# Mutating a nanobody against a polysaccharide biosynthesis enzyme

The target was a Eubacteriales enzyme involved in making extracellular polysaccharides, or possibly one domain of it: MLTVIHTFNGPDADRILGEIRTGIQSVEDIQGFKFASVNKQENTKDIMLFSKWENRSAYENWADTVGENKAFKQATPQMFEVLEEKY

The starting binder was a 120-residue nanobody: QVQLVESGGGLVQAGGSLRLSCAASGFTSSDIDINWFRRAPGKEREFVAAIRLISGSTFYTDSVQGRFTISRDHAKNTVSLQMNSLRPEDTAVYYCAAFDLSSPRFKYYWGQGTRVTVSA

This is the structural model for those sequences.
């Protein structure tokens, strides 16, 4: 189980959010996709995309589809192994 | 169960206006995000505008800000996209898409699309 965090620093939150939505619009069709949420940091314009994947290969299959997306090509994803999860 | 039907597409001259409608049914939740996406010839489908039905909050992609207005009619269970000051670059198939924010599943439901052509 893999968690991936994308952070987007942007003075143009509406523009960045639109590019994020463009890039994730069909993520549910990727084998091994589990969950995603798009979040705005309180008191800032910064956006955080949380996503959860069965494994790295599932994430990379999606990541390959957004390589030319204006938001994602500038982002450096942070990768986390899931150690414990509660619902 | 969830069904989305777009209408209102057509041919319009640059500078003109067009109004798209999305009839949405089959939702059991009140916390729904209705979106418009578009696909121009030779390009990937891209986000245009969204409205969160419970709050009325709206979001627009940068290229349509100030020209397009997304709105809701509670009585008809429809969402509209008013498109003003149209440009040839707005030529695309426009898709209505719904997202249930109360669902644990990240899933969009898509309409069939309606074609908009803006002639120079």
């Amino acid at each position: 189980m893999l968690t991936v965090i994308h952070t987007f620093n942007g003075p143009d939150a509406d523009r960045i959010l639109g590019e994020i939505r463009t890039g994730i619009q069909s993520v549910e069709d990727i084998q091994g996709f589990k969950f995603a949420s798009v979040n705005k940091q309180e008191n800032t314009k910064d956006i955080m995309l949380f996503s959860k994947w069965e494994n790295r290969s599932a994430y990379e299959n999606w990541a390959d589809t957004v390589g030319e997306n204006k938001a994602f090509k500038q982002a450096t994803p942070q990768m986390f192994e899931v150690l414990e999860e509660k619902y | 169960q969830v069904q989305l039907v777009e209408s209102g597409g057509g041919l319009v001259q640059a500078g003109g206006s067009l109004r798209l409608s999305c009839a949405a049914s089959g939702f059991t939740s009140s916390d729904i995000d209705i979106n418009w996406f578009r696909r121009a010839p030779g390009k990937e489908r891209e986000f245009v505008a969204a409205i969160r039905l419970i709050s009325g909050s709206t979001f627009y992609t940068d290229s349509v800000q100030g020209r397009f207005t997304i709105s809701r009619d509670h009585a008809k269970n429809t969402v509209s996209l008013q498109m003003n000051s149209l440009r040839p670059e707005d030529t695309a198939v426009y898709y209505c898409a719904a997202f249930d924010l109360s669902s644990p599943r990240f899933k969009y439901y898509w309409g069939q699309g309606t074609r908009v052509t803006v002639s120079a």

The site centred on a target helix carrying L17, G18, R21, T22, I24, Q25, V27 and E28. Target R21 formed a salt bridge with binder D33 and a hydrogen bond with binder N35, both in CDR1. From the framework, F37, R45 and W110 gathered around target Q25, while F47 lay against target G18 and R21. In CDR2, F59 touched target L17. In CDR3, F106 covered target I24, V27, F33 and A36, and K107 and Y108 met target E28.

Residues are numbered sequentially along each chain, without an antibody numbering scheme. All structures and binding outcomes here were computed, not measured.

1. When D33->M, F106->Y and Y108->F were introduced into the starting design, the first parent, predicted binding declined sharply. The variant could not be placed reliably on the target, so only the old contacts offered clues. Methionine lacked the charge that had paired D33 with target R21, a plausible cost, but the three mutations could not be judged separately.

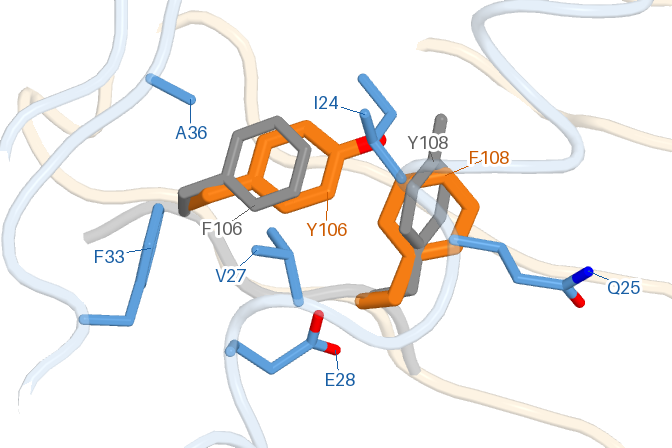
F106->Y and Y108->F near target I24, Q25, V27 and E28, with old side chains in gray, new ones in orange and target residues in blue. Each close-up shows one of several predicted models, with close polar atoms joined by dashes; the discussion ignores those that don't recur across predictions.

2. The variant with D33->E, I54->S and S103->L was compared with the parent, and its binding was predicted to be worse. Its pose was uncertain. Neither I54 in CDR2 nor S103 in CDR3 had made steady contact with the target. Glutamate kept the charge at position 33, but its extra carbon may have upset the salt bridge with target R21.

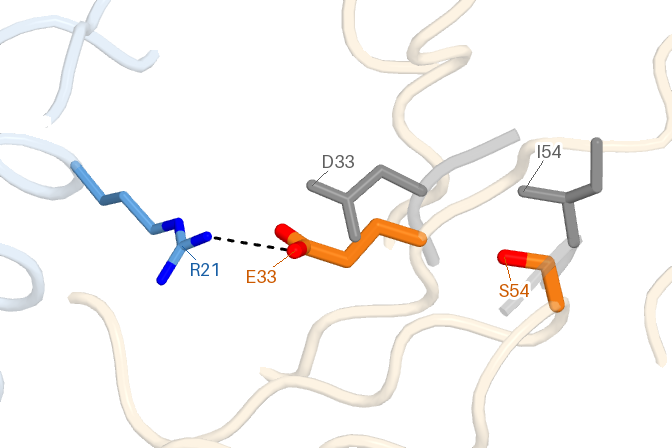
D33->E and I54->S, shown with target R21.

3. With F59->Y, F106->K and Y108->F, the nanobody ranked far below the parent in predicted binding. No dependable complex emerged. Lysine put a charge where F106 had covered a nonpolar patch of the target, which probably suited it poorly, although the other mutations may have contributed.

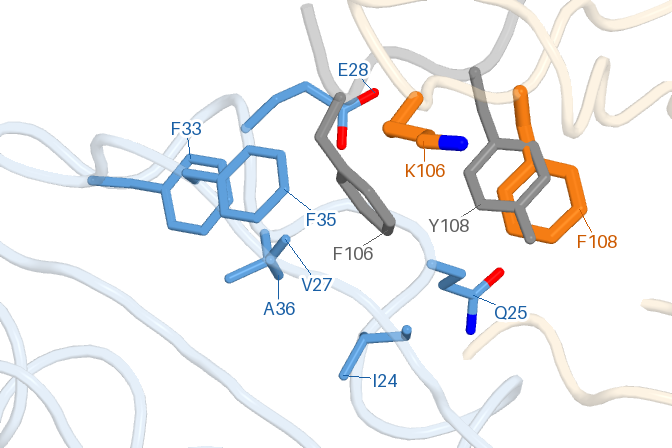
F106->K and Y108->F near target I24, V27, E28, F33 and A36.

4. With D33->E, N35->L and Y108->K, the binder was predicted to grip the target far less well, and it found no convincing placement. Both polar partners of target R21 had changed at once, and leucine's side chain could not replace the hydrogen bond from N35. Position 108 also lost its aromatic ring.

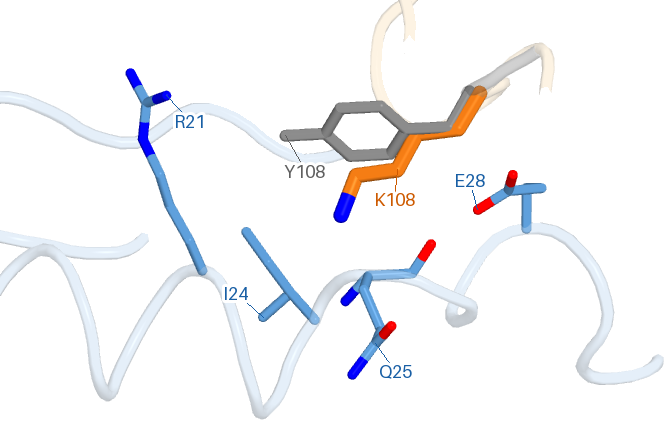
Y108->K near target R21, I24, Q25 and E28.

5. Y108->F alone amounted to a large upgrade in predicted binding, and this variant became the parent. Y108 had made a backbone hydrogen bond with target E28, whereas F108 rested against target R21 and Q25. Removing the hydroxyl probably let the ring settle on the carbon-rich stems of those polar side chains.

Elsewhere, binder F37 gained contact with target R21, and binder F59 with target D14. The gain came despite binder F106 losing touch with target F33 and binder D62 approaching the like-charged target D12. In variants 1 and 3, the accompanying mutations had evidently masked this benefit.

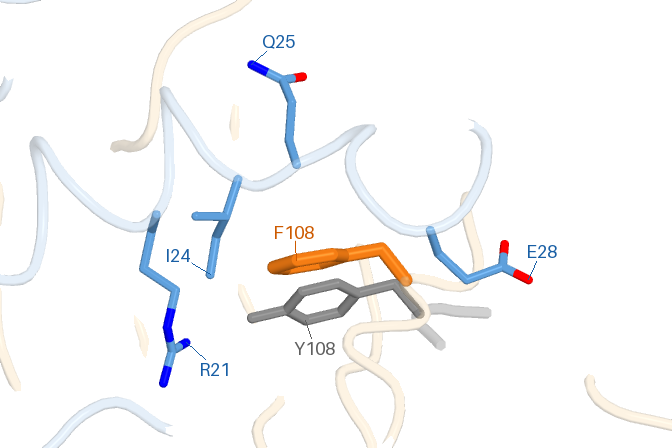
Y108->F near target R21, I24, Q25 and E28.

6. The F108->Q variant was dropped, as it was predicted to bind far worse than the parent. It gave no reliable pose. Glutamine was flexible and polar, and it presumably could not replace the flat nonpolar face that F108 had laid against target R21 and Q25.

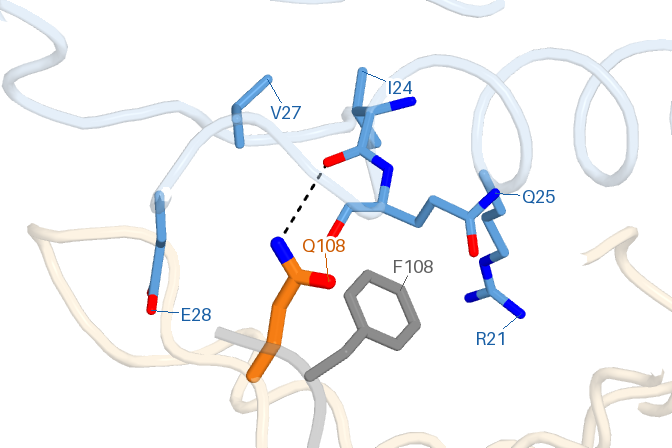
F108->Q near target R21, I24, Q25, V27 and E28.

7. When K107->Q was introduced into the parent, modelled binding fell steeply. In the parent, K107 had leaned on target E28 and formed a salt bridge with it. The new contacts were uncertain, but the poor result with a neutral side chain suggested that positive charge mattered beside this acidic residue.

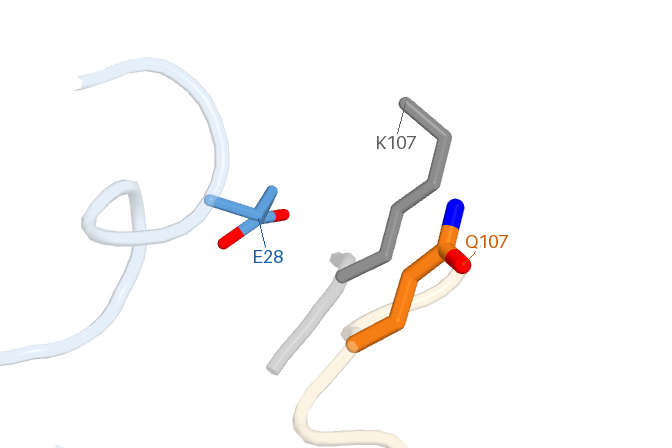
K107->Q beside target E28.

8. The variant carrying D33->E, R52->I and F108->Y was set against the parent, and its computed binding was judged far worse. No clear arrangement was found. R52 in CDR2 had made no lasting target contact. Restoring tyrosine undid the helpful mutation of variant 5, and the longer acid at position 33 may have added to the loss.

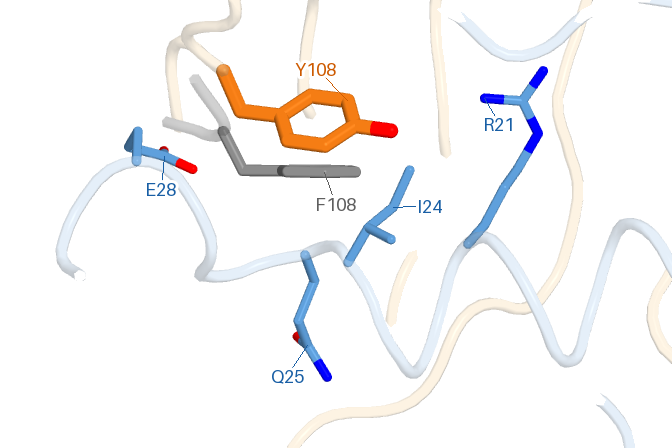
F108->Y near target R21, I24, Q25 and E28.

9. With D33->Q, F59->D and R105->K, the binder was expected to rank well below the parent, and its position on the target was unresolved. Glutamine removed the charge facing target R21. Aspartate replaced a ring that had touched target D14, L17 and R21, possibly setting one acid against another. In CDR3, R105 had formed a salt bridge with target E28 and hydrogen bonds to the backbone of target F33 and K34, a network that lysine might not have reproduced.

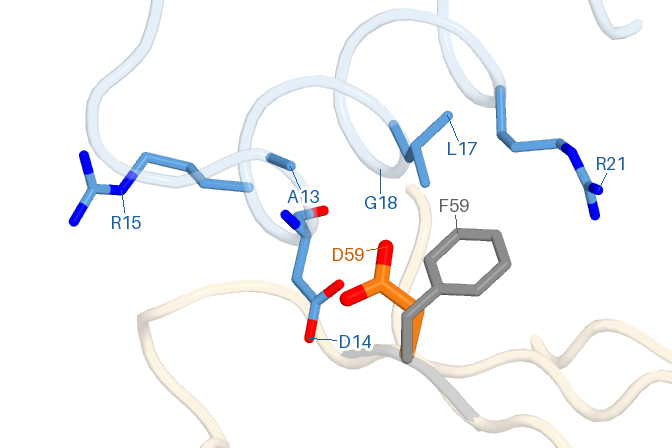
F59->D near target D14, L17, G18 and R21.

10. With D33->Y, the binder's predicted grip was much weaker. This variant isolated position 33, though it yielded no trustworthy structure. The bulky, neutral tyrosine could not form a salt bridge with target R21, so lost charge, crowding or both were likely causes.

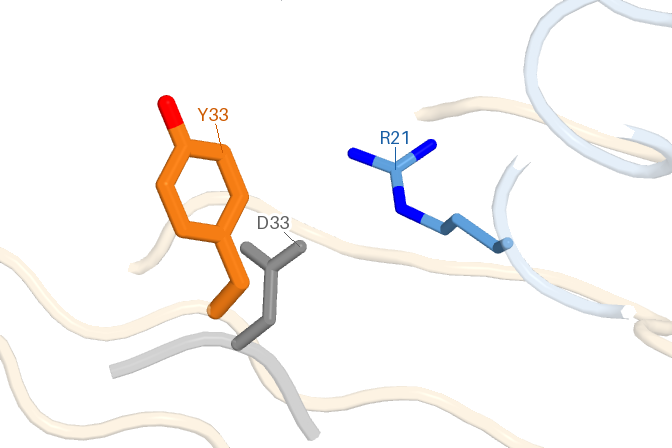
D33->Y beside target R21.

11. Together, D33->N, F106->H and F108->L were a large downgrade to modelled binding, with no well-defined pose. Asparagine kept roughly the shape of aspartate but offered target R21 no charge. Histidine was more polar than F106, which in this parent had touched target I24, V27, A36, S37, V38 and L49. Leucine kept position 108 nonpolar but lacked a flat ring. Any of these could have hurt.

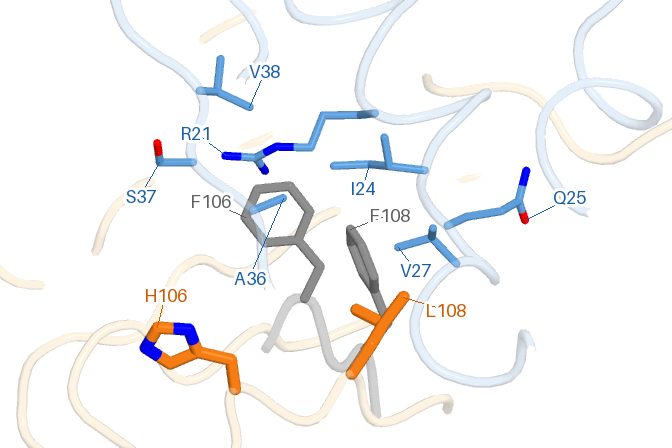
F106->H and F108->L near target R21, I24, Q25, V27 and A36.

12. The variant with L101->F, P104->M and F106->Y was a keeper: it was predicted to bind better and became the parent. All three mutations lay in CDR3. F101 just grazed target R21, where leucine had made no steady contact. M104 lost the backbone-to-backbone hydrogen bond between P104 and target A36, and Y106 retained only target I24 and V27 from the wider patch under F106.

Binder F99 also lost its packing against target R21, as did binder K107 against target E28, and binder R105 lost its hydrogen bond to target K34. These contacts did not explain the improvement, and no single mutation could take the credit.

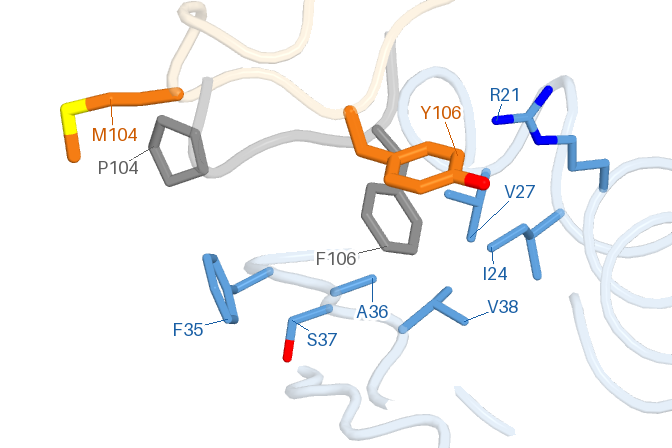
F106->Y and P104->M near target I24, V27, A36 and V38.

13. When D33->Y, N35->D and F108->W were introduced into this parent, predicted binding dropped heavily, and the complex was too uncertain to interpret. D33->Y had already fared badly alone, and an acid at position 35 did not rescue this combination. Whether the larger tryptophan could fit against target R21 and Q25 remained open.

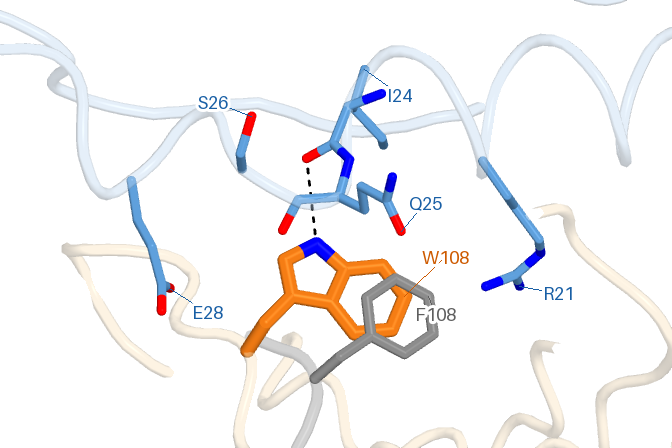
F108->W near target R21, I24, Q25, S26 and E28.

14. The variant with D33->N, N35->L and A50->S was weighed against the parent, and its predicted binding came out far worse. It had no credible pose. All three positions had touched target R21, although A50 in CDR2 did so only lightly. Removing both the salt bridge and the hydrogen bond to that arginine was the likeliest cause.

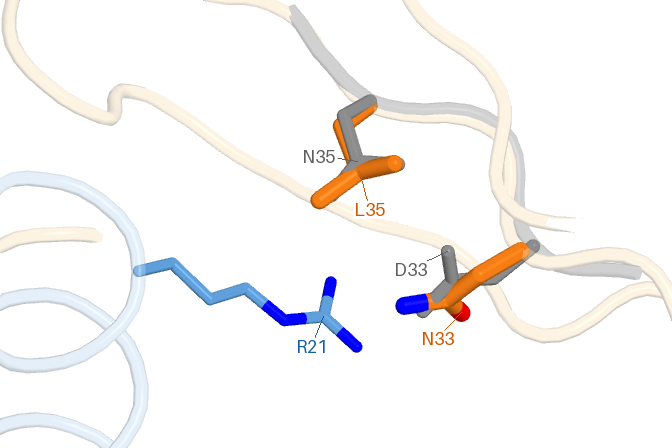
D33->N and N35->L beside target R21.

15. With T58->M, F59->G and F108->Q, the binder ranked far beneath the parent in computed binding and could not be positioned with confidence. T58 in CDR2 had only brushed target D14. Glycine removed the ring lying across target D14, L17 and R21, while F108->Q repeated a mutation that had been costly by itself.

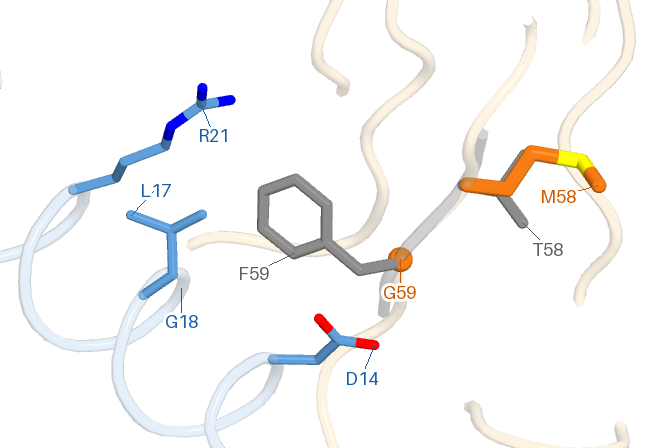
F59->G and T58->M near target D14, L17, G18 and R21.

16. With D33->E, Y106->I and F108->Q, the binder was expected to hold the target far more weakly. Its new contacts could not be established. F108->Q may have been enough to cause this, so the variant said little about isoleucine against target I24 and V27, or about glutamate opposite target R21.

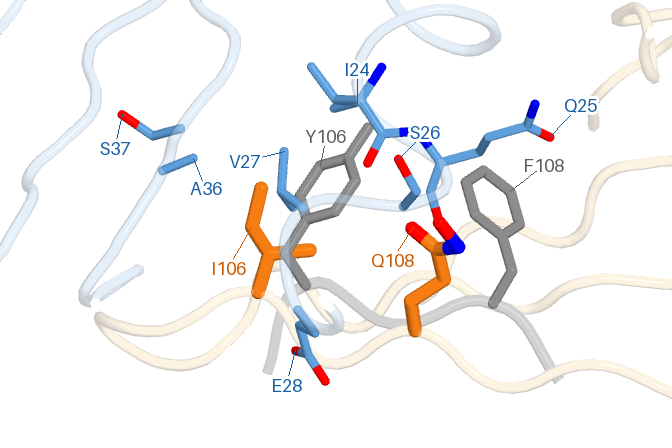
Y106->I and F108->Q near target I24, Q25, V27 and E28.

The best design was variant 12, carrying L101->F, P104->M, F106->Y and Y108->F: QVQLVESGGGLVQAGGSLRLSCAASGFTSSDIDINWFRRAPGKEREFVAAIRLISGSTFYTDSVQGRFTISRDHAKNTVSLQMNSLRPEDTAVYYCAAFDFSSMRYKFYWGQGTRVTVSA

Its interface was modelled with confidence, and it was predicted to bind far better than the starting nanobody.

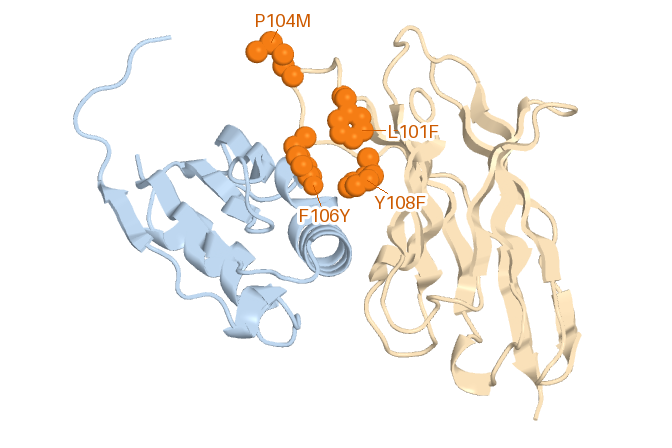
The whole final complex, with the target in pale blue, the binder in pale orange and the mutated side chains as orange spheres.

The predictions favored a binder that surrounded target R21 and Q25. Target R21 took a short acid at binder position 33 and a hydrogen-bonding partner at 35, with binder F37, F47, F59 and F108 packed around it. Target Q25 took hydrogen bonds from binder R45 and packing from F37, F108 and W110. The clearest preference was for phenylalanine over tyrosine or glutamine at 108.

The favored designs also kept an aromatic ring at binder position 106, over target I24 and V27, and positive charge near target E28, supplied in the final design by binder R105. Binder D62 paired with target R15, despite lying close to target D12.

The mutations to avoid on single-change evidence were D33->Y, K107->Q and F108->Q. Every other replacement of D33, and every change to N35 or F59, also came in a variant with weaker predicted binding, but always alongside other mutations, so those warnings were less certain.